User: A histidine at the very start of HypA, a bacterial hydrogenase maturation factor, helps it hold nickel. How does this 75-residue minibinder sit against that region?

Target: MHELSVTQGLVDMLVEEAEKRKVKKVTKVTVVIGELTGIESESVKFYFDILTENTVAEGAELVFKIVRAQFKCTQCGNVFERSNFTFKCPVCGGQGVLIDKRGKEFYIESIEVE

Starting binder: QITYRLNSEIKGGGVLAKVLDYLAYVYKNLDSDDIDDDEVEAFMYFYRPKLSDKEWKSVQKIFKAFKKRRKAKKQ

Reply: Binder D21 hydrogen bonds to that histidine, H2, and to target S5. The binder's opening strands pair with the target's backbone between F106 and V113, while its first and third helices gather around target L4 and the nearby Y47 and I50. All structures and binding effects here are calculated, not measured. The starting binder is our initial reference, and every swap is in the binder.

User: What do A17S and F66M do together?

Reply: A17, in the first helix, grazes target S5, and F66, in the third, packs against target L4 and Y47. Predicted affinity decreases. S17 remains a light contact, while M66 keeps Y47 but loses L4. Methionine may fill that hydrophobic space less well than a ring, though either swap could be responsible.

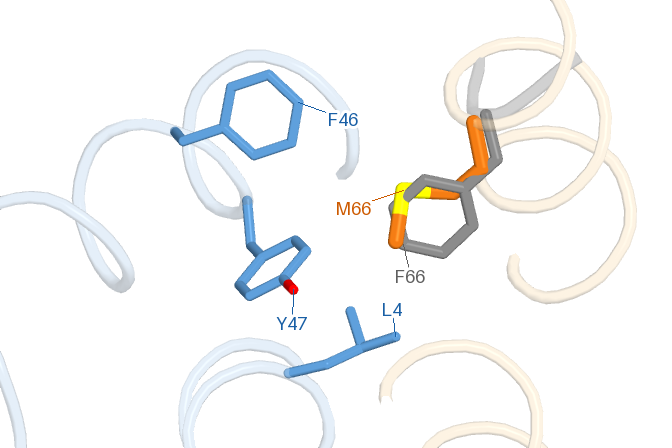
F66M beside target L4, F46 and Y47, with the old side chain gray, the new one orange and target residues blue. Throughout, dashed lines are the polar contacts of just the one model drawn; a bond that most other predictions lack is treated as absent in the text.

User: How about S8R with K11T?

Reply: S8, in the second strand, makes a backbone hydrogen bond to target I108, and K11, in the following loop, brushes target G9 and M13. This design is expected to be a stronger binder and becomes the reference. R8 keeps the backbone bond, lies against target M13 and forms salt bridges with E16 and E17. T11 stays peripheral, and binder I10 loses target G9. A long, positive side chain plausibly suits this acidic patch despite target K20 nearby, but the swaps are not separated.

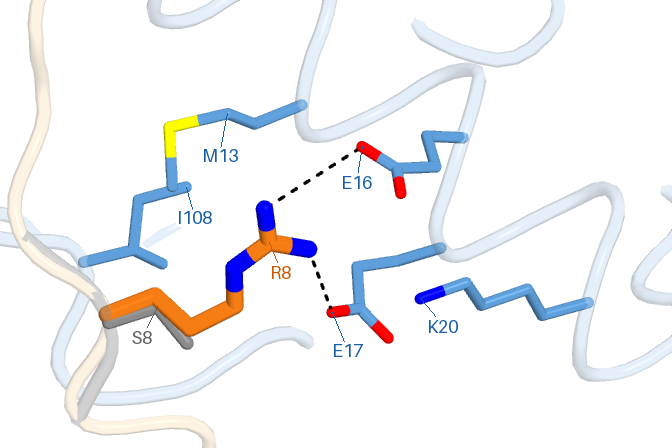
S8R with target M13, E16, E17, K20 and I108.

User: What happens with R8K and A17M?

Reply: R8 bridges to target E16 and E17, and A17 only skims target S5. The calculation strongly disfavors the pair, so the reference stands. No reliable bound arrangement emerges, leaving no new contacts to read. Methionine could be too bulky where alanine sits, but this design alone cannot show that.

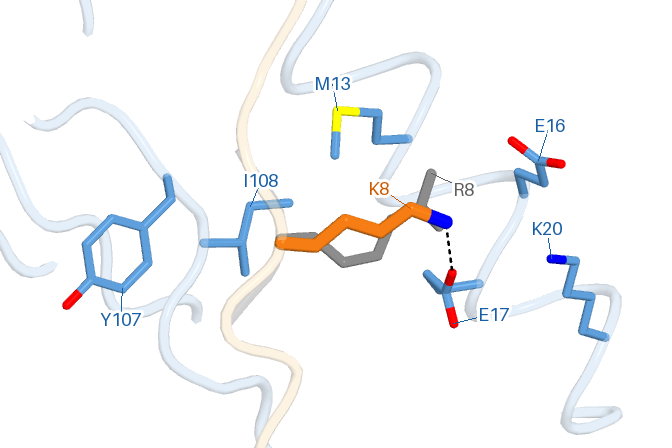
R8K among target M13, E16, E17, K20, Y107 and I108.

User: And R5L with R8S?

Reply: R5, in the first strand, has a salt bridge to target E109, while R8 reaches target M13, E16 and E17. The pair is predicted to destabilize the complex and is dropped. L5 merely rests against E109, and S8 retains only its backbone bond to target I108. Losing the charge pairing and packing at position 8 is a likely cost, although L5 may contribute.

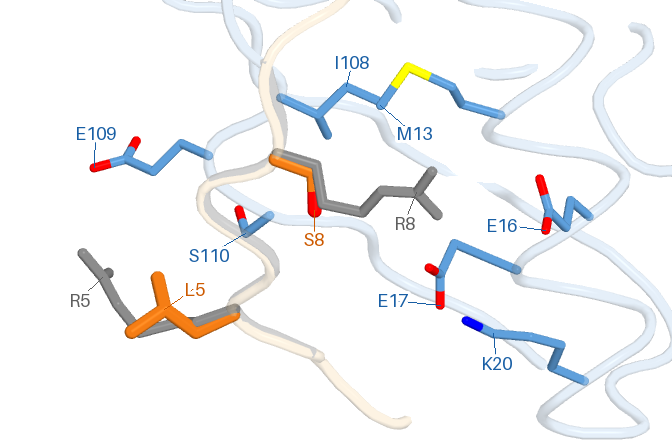
R8S and R5L with target M13, E16, E17, K20, I108, E109 and S110.

User: What does R8K do alone?

Reply: It replaces the arginine that spans target M13, E16 and E17. Predicted affinity is essentially unchanged, and the reference keeps R8. Lysine gives up E16 but preserves the M13 packing and the E17 salt bridge, which apparently suffices. That points to A17M, alone or in combination, as the trouble in the earlier pairing.

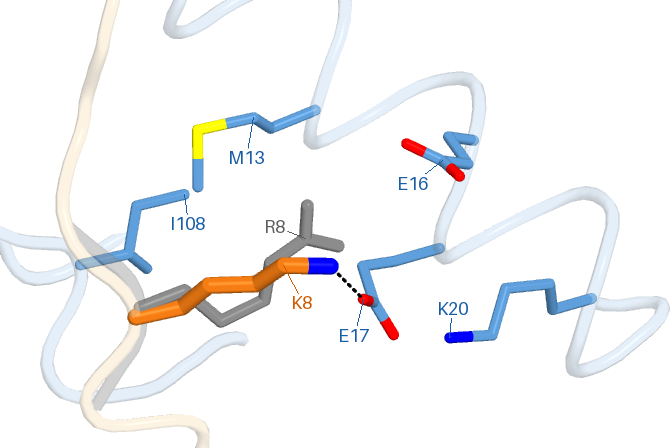
R8K beside target M13, E16, E17, K20 and I108.

User: What about T11K and R69K?

Reply: T11 lightly touches target G9 and M13, and R69, in the third helix, leans on target F46. The calculation has no real preference, so neither is kept. K11 is just as peripheral, K69 only grazes F46, and binder Q1 gains a hydrogen bond to target E112. Since lysine returns to position 11 at no apparent cost, S8R probably supplied the earlier gain.

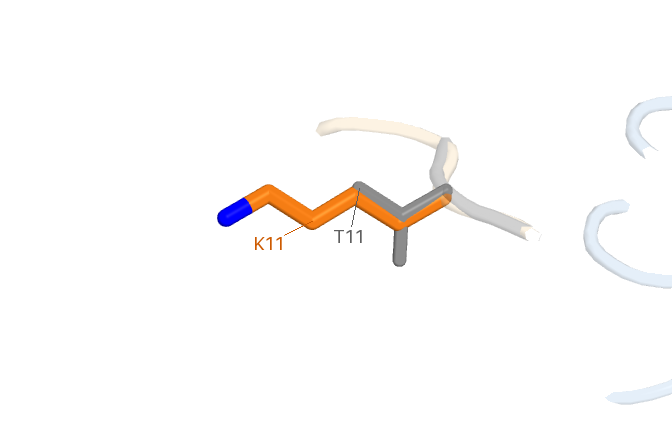
T11K, with no target residue near enough to draw.

User: How does R5N with K28Y fare?

Reply: R5 pairs with target E109, and K28, in the first helix, hardly reaches target M1. This design is expected to be a weaker binder and is set aside. N5 loses the salt bridge. Y28 packs against and hydrogen bonds to target Y47, but binder A24 loses target L4. The tyrosine may nudge the helix away from that leucine, though its effect is not isolated.

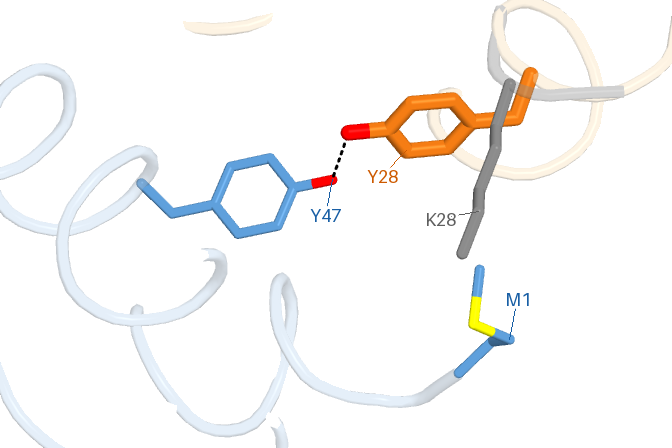
K28Y with target M1 and Y47.

User: Suppose we take G12S and K74R?

Reply: G12, in the loop before the first helix, has slight contact with target S5 and V6. K74, near the binder's far end, has no lasting partner. Predicted affinity increases, and both swaps enter the reference. S12 now packs against S5 and V6, and binder Q1 hydrogen bonds to target E112. R74 still has no lasting partner, so serine filling a small gap is the likelier explanation.

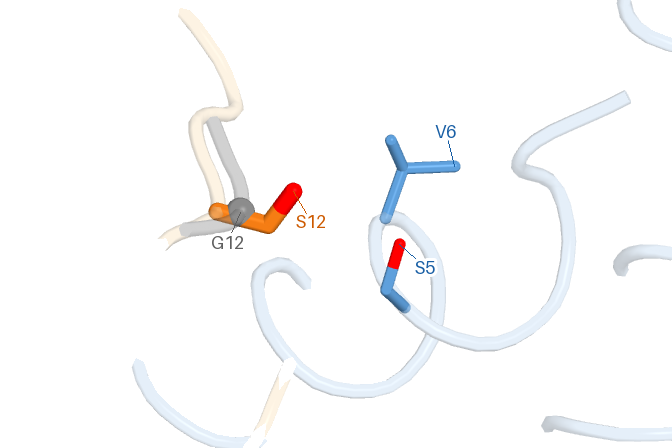
G12S next to target S5 and V6.

User: What of S12L with K61Y?

Reply: S12 sits against target S5 and V6. K61, in the third helix, lies along target I50, L51 and E53 and hydrogen bonds to the backbone of the latter two. The combination is disfavored by the calculation, and the reference holds. L12 shifts to target S5, Q8 and G9, while Y61 keeps I50 and a bond to E53 but loses L51. Binder R69 gains I50, but I62 loses it, and binder L16 and S58 both lose Q8. The added bulk at either position may disturb how the helices sit.

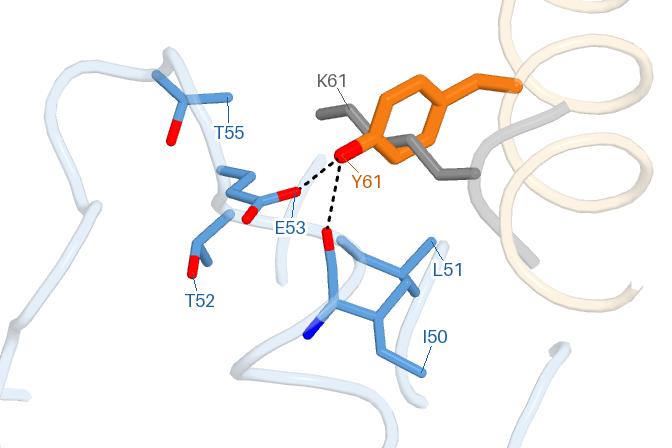
K61Y with target I50, L51, T52, E53 and T55.

User: What does E9P do?

Reply: E9, in the second strand, only brushes target M13, F106 and Y107. The swap is predicted to stabilize the complex and joins the reference. P9 brushes the same residues, so contacts do not explain the gain. Proline may hold the backbone in its bound shape, or shedding a negative charge may help near an acidic surface.

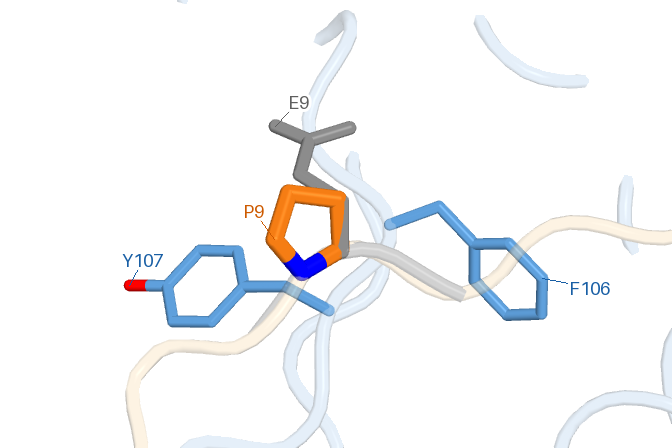
E9P beside target F106 and Y107.

User: And D53E?

Reply: D53, in the third helix, has no persistent contact with the target. Predicted affinity stays about level, and the reference keeps aspartate. The glutamate finds no partner either, as might be expected when the same charge is extended away from the interface.

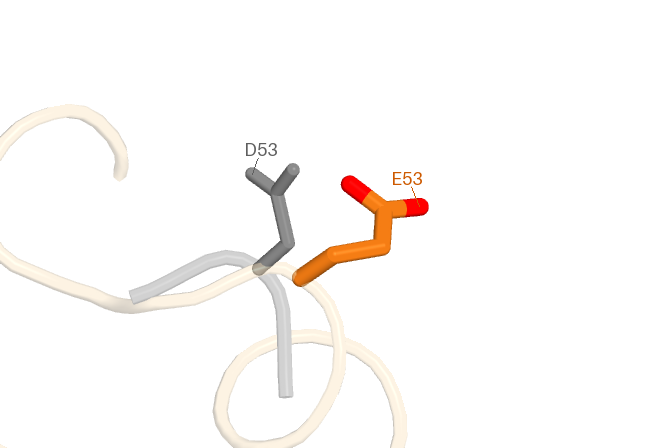
D53E, with no target residue close enough to show.

User: What happens with L6I?

Reply: L6, between the strands, packs against target E17 and I111 and makes a backbone bond to E109. This design is expected to bind about as well as the reference, which stays. I6 keeps those contacts and adds target I108 and S110, while binder S12 loses target S5. Either hydrophobic shape seems to fit, and touching more residues need not help.

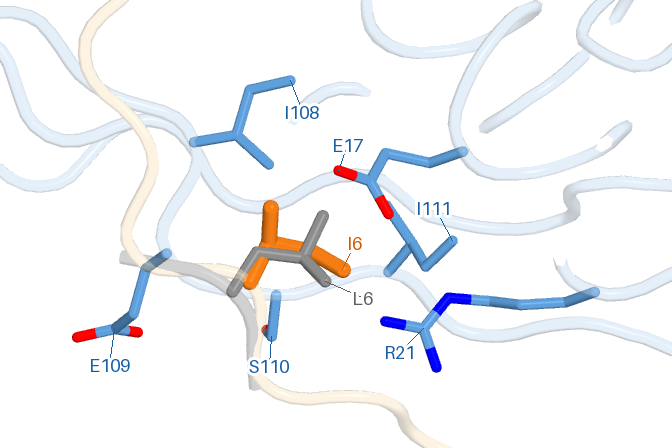
L6I among target E17, R21, I108, E109, S110 and I111.

User: How about Y27M?

Reply: Y27, in the first helix, has no consistent target partner. The swap is predicted neither to stabilize nor to destabilize the complex appreciably, and is not kept. M27 skims target F46 and Y47, and binder K61 packs against target L51, but binder F66 loses target L4 and Y47. These shifts may offset each other. They also caution against blaming the F66M design's result solely on its lost L4 contact.

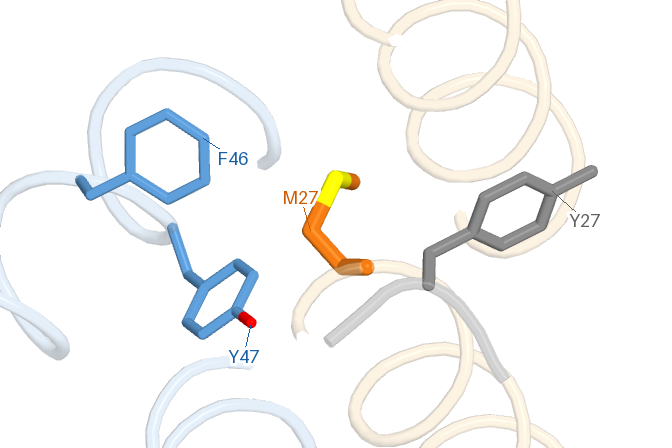
Y27M near target F46 and Y47.

User: What does R5P do?

Reply: It removes the arginine that bridges to target E109. Predicted affinity hardly moves, so the reference retains R5. P5 just grazes target E109 and S110, and binder L6 gains target I108. The salt bridge therefore looks dispensable, unless proline's rigidity compensates. That casts more suspicion on R8S and K28Y in the earlier designs that replaced R5.

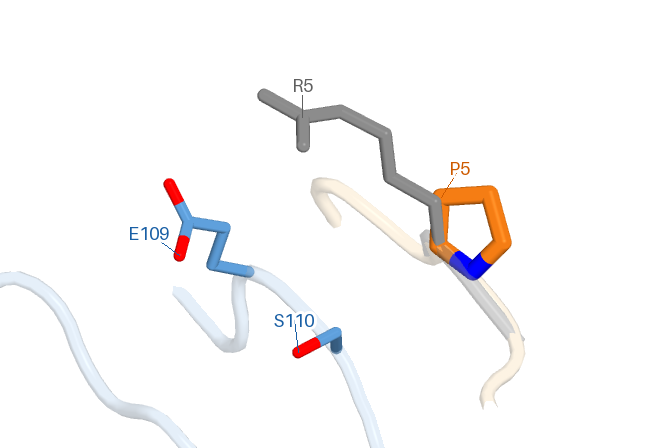
R5P beside target E109 and S110.

User: What about L20V with A24G?

Reply: Both lie in the first helix, where L20 packs against target L4, S5 and Q8, and A24 against L4. This design is expected to be a much weaker binder and is discarded. It yields no dependable bound structure. Both swaps shrink the surface covering L4, and both new residues suit a helix less well, so packing and folding may suffer together.

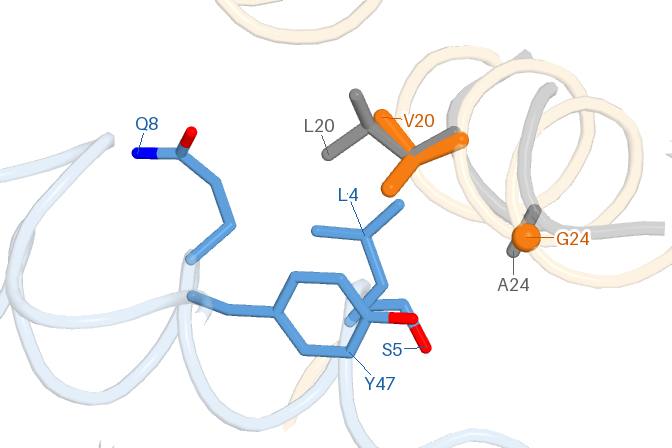
L20V and A24G with target L4, S5, Q8 and Y47.

User: And R5P combined with L6I?

Reply: R5 pairs with target E109, and L6 rests on target E17 and I111. The calculation rates the pair about equal to the reference, which is retained. P5 lightly touches target R21, E109 and S110, and I6 again adds target I108 and S110. The backbone bond from position 6 to E109 survives, perhaps explaining the tolerance.

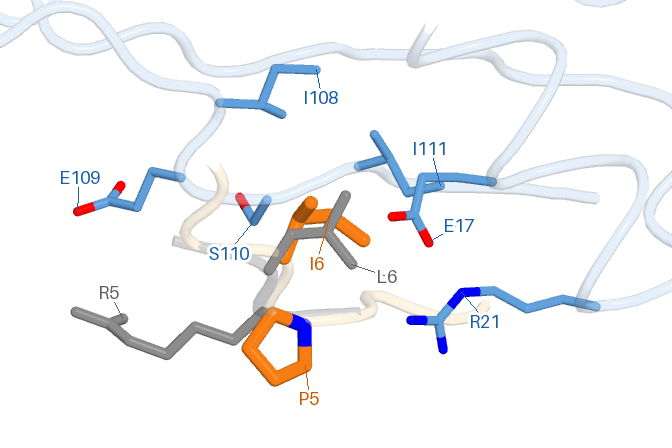
L6I and R5P among target E17, R21, I108, E109, S110 and I111.

User: Which design is best overall, and what does this target want?

Reply: The best carries S8R, E9P, K11T, G12S and K74R. It is expected to be a much stronger binder than the start, and its interface is modelled with confidence.

Final binder: QITYRLNRPITSGGVLAKVLDYLAYVYKNLDSDDIDDDEVEAFMYFYRPKLSDKEWKSVQKIFKAFKKRRKAKRQ

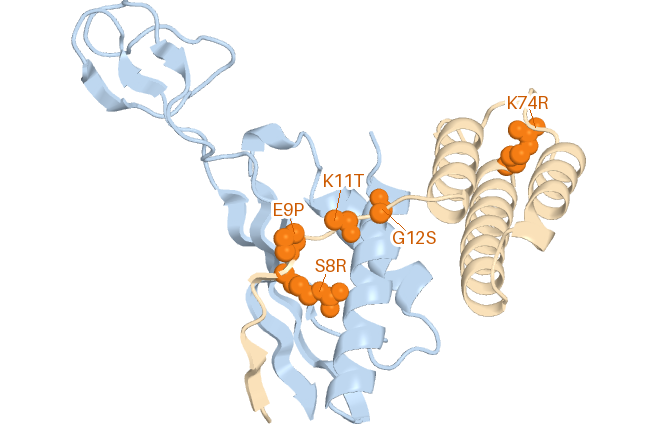
The final complex, with the target pale blue, the binder pale orange and side chains that differ from the start as orange spheres.

The predictions favor a binder that pairs its backbone with the target's F106 to V113 stretch, with hydrophobic side chains at binder positions 4, 6 and 10. They favor arginine or lysine at 8, facing target M13, E16 and E17, proline at 9, and probably a small serine at 12 against target S5 and V6. Around target L4, Y47 and I50, the best design keeps binder L20, A24, I62 and F66. Binder D21 bonds to target H2 and S5, S58 to target Q8, and K61 to the backbone of target L51 and E53.

The predictions argue most strongly against shrinking binder positions 20 and 24 together and, by inference, against bulk at 17. Leucine at 12, tyrosine at 28 or 61 and methionine at 66 are also suspect, though each appears only alongside another swap. Positions 5, 11, 27 and 53 seem to allow more freedom.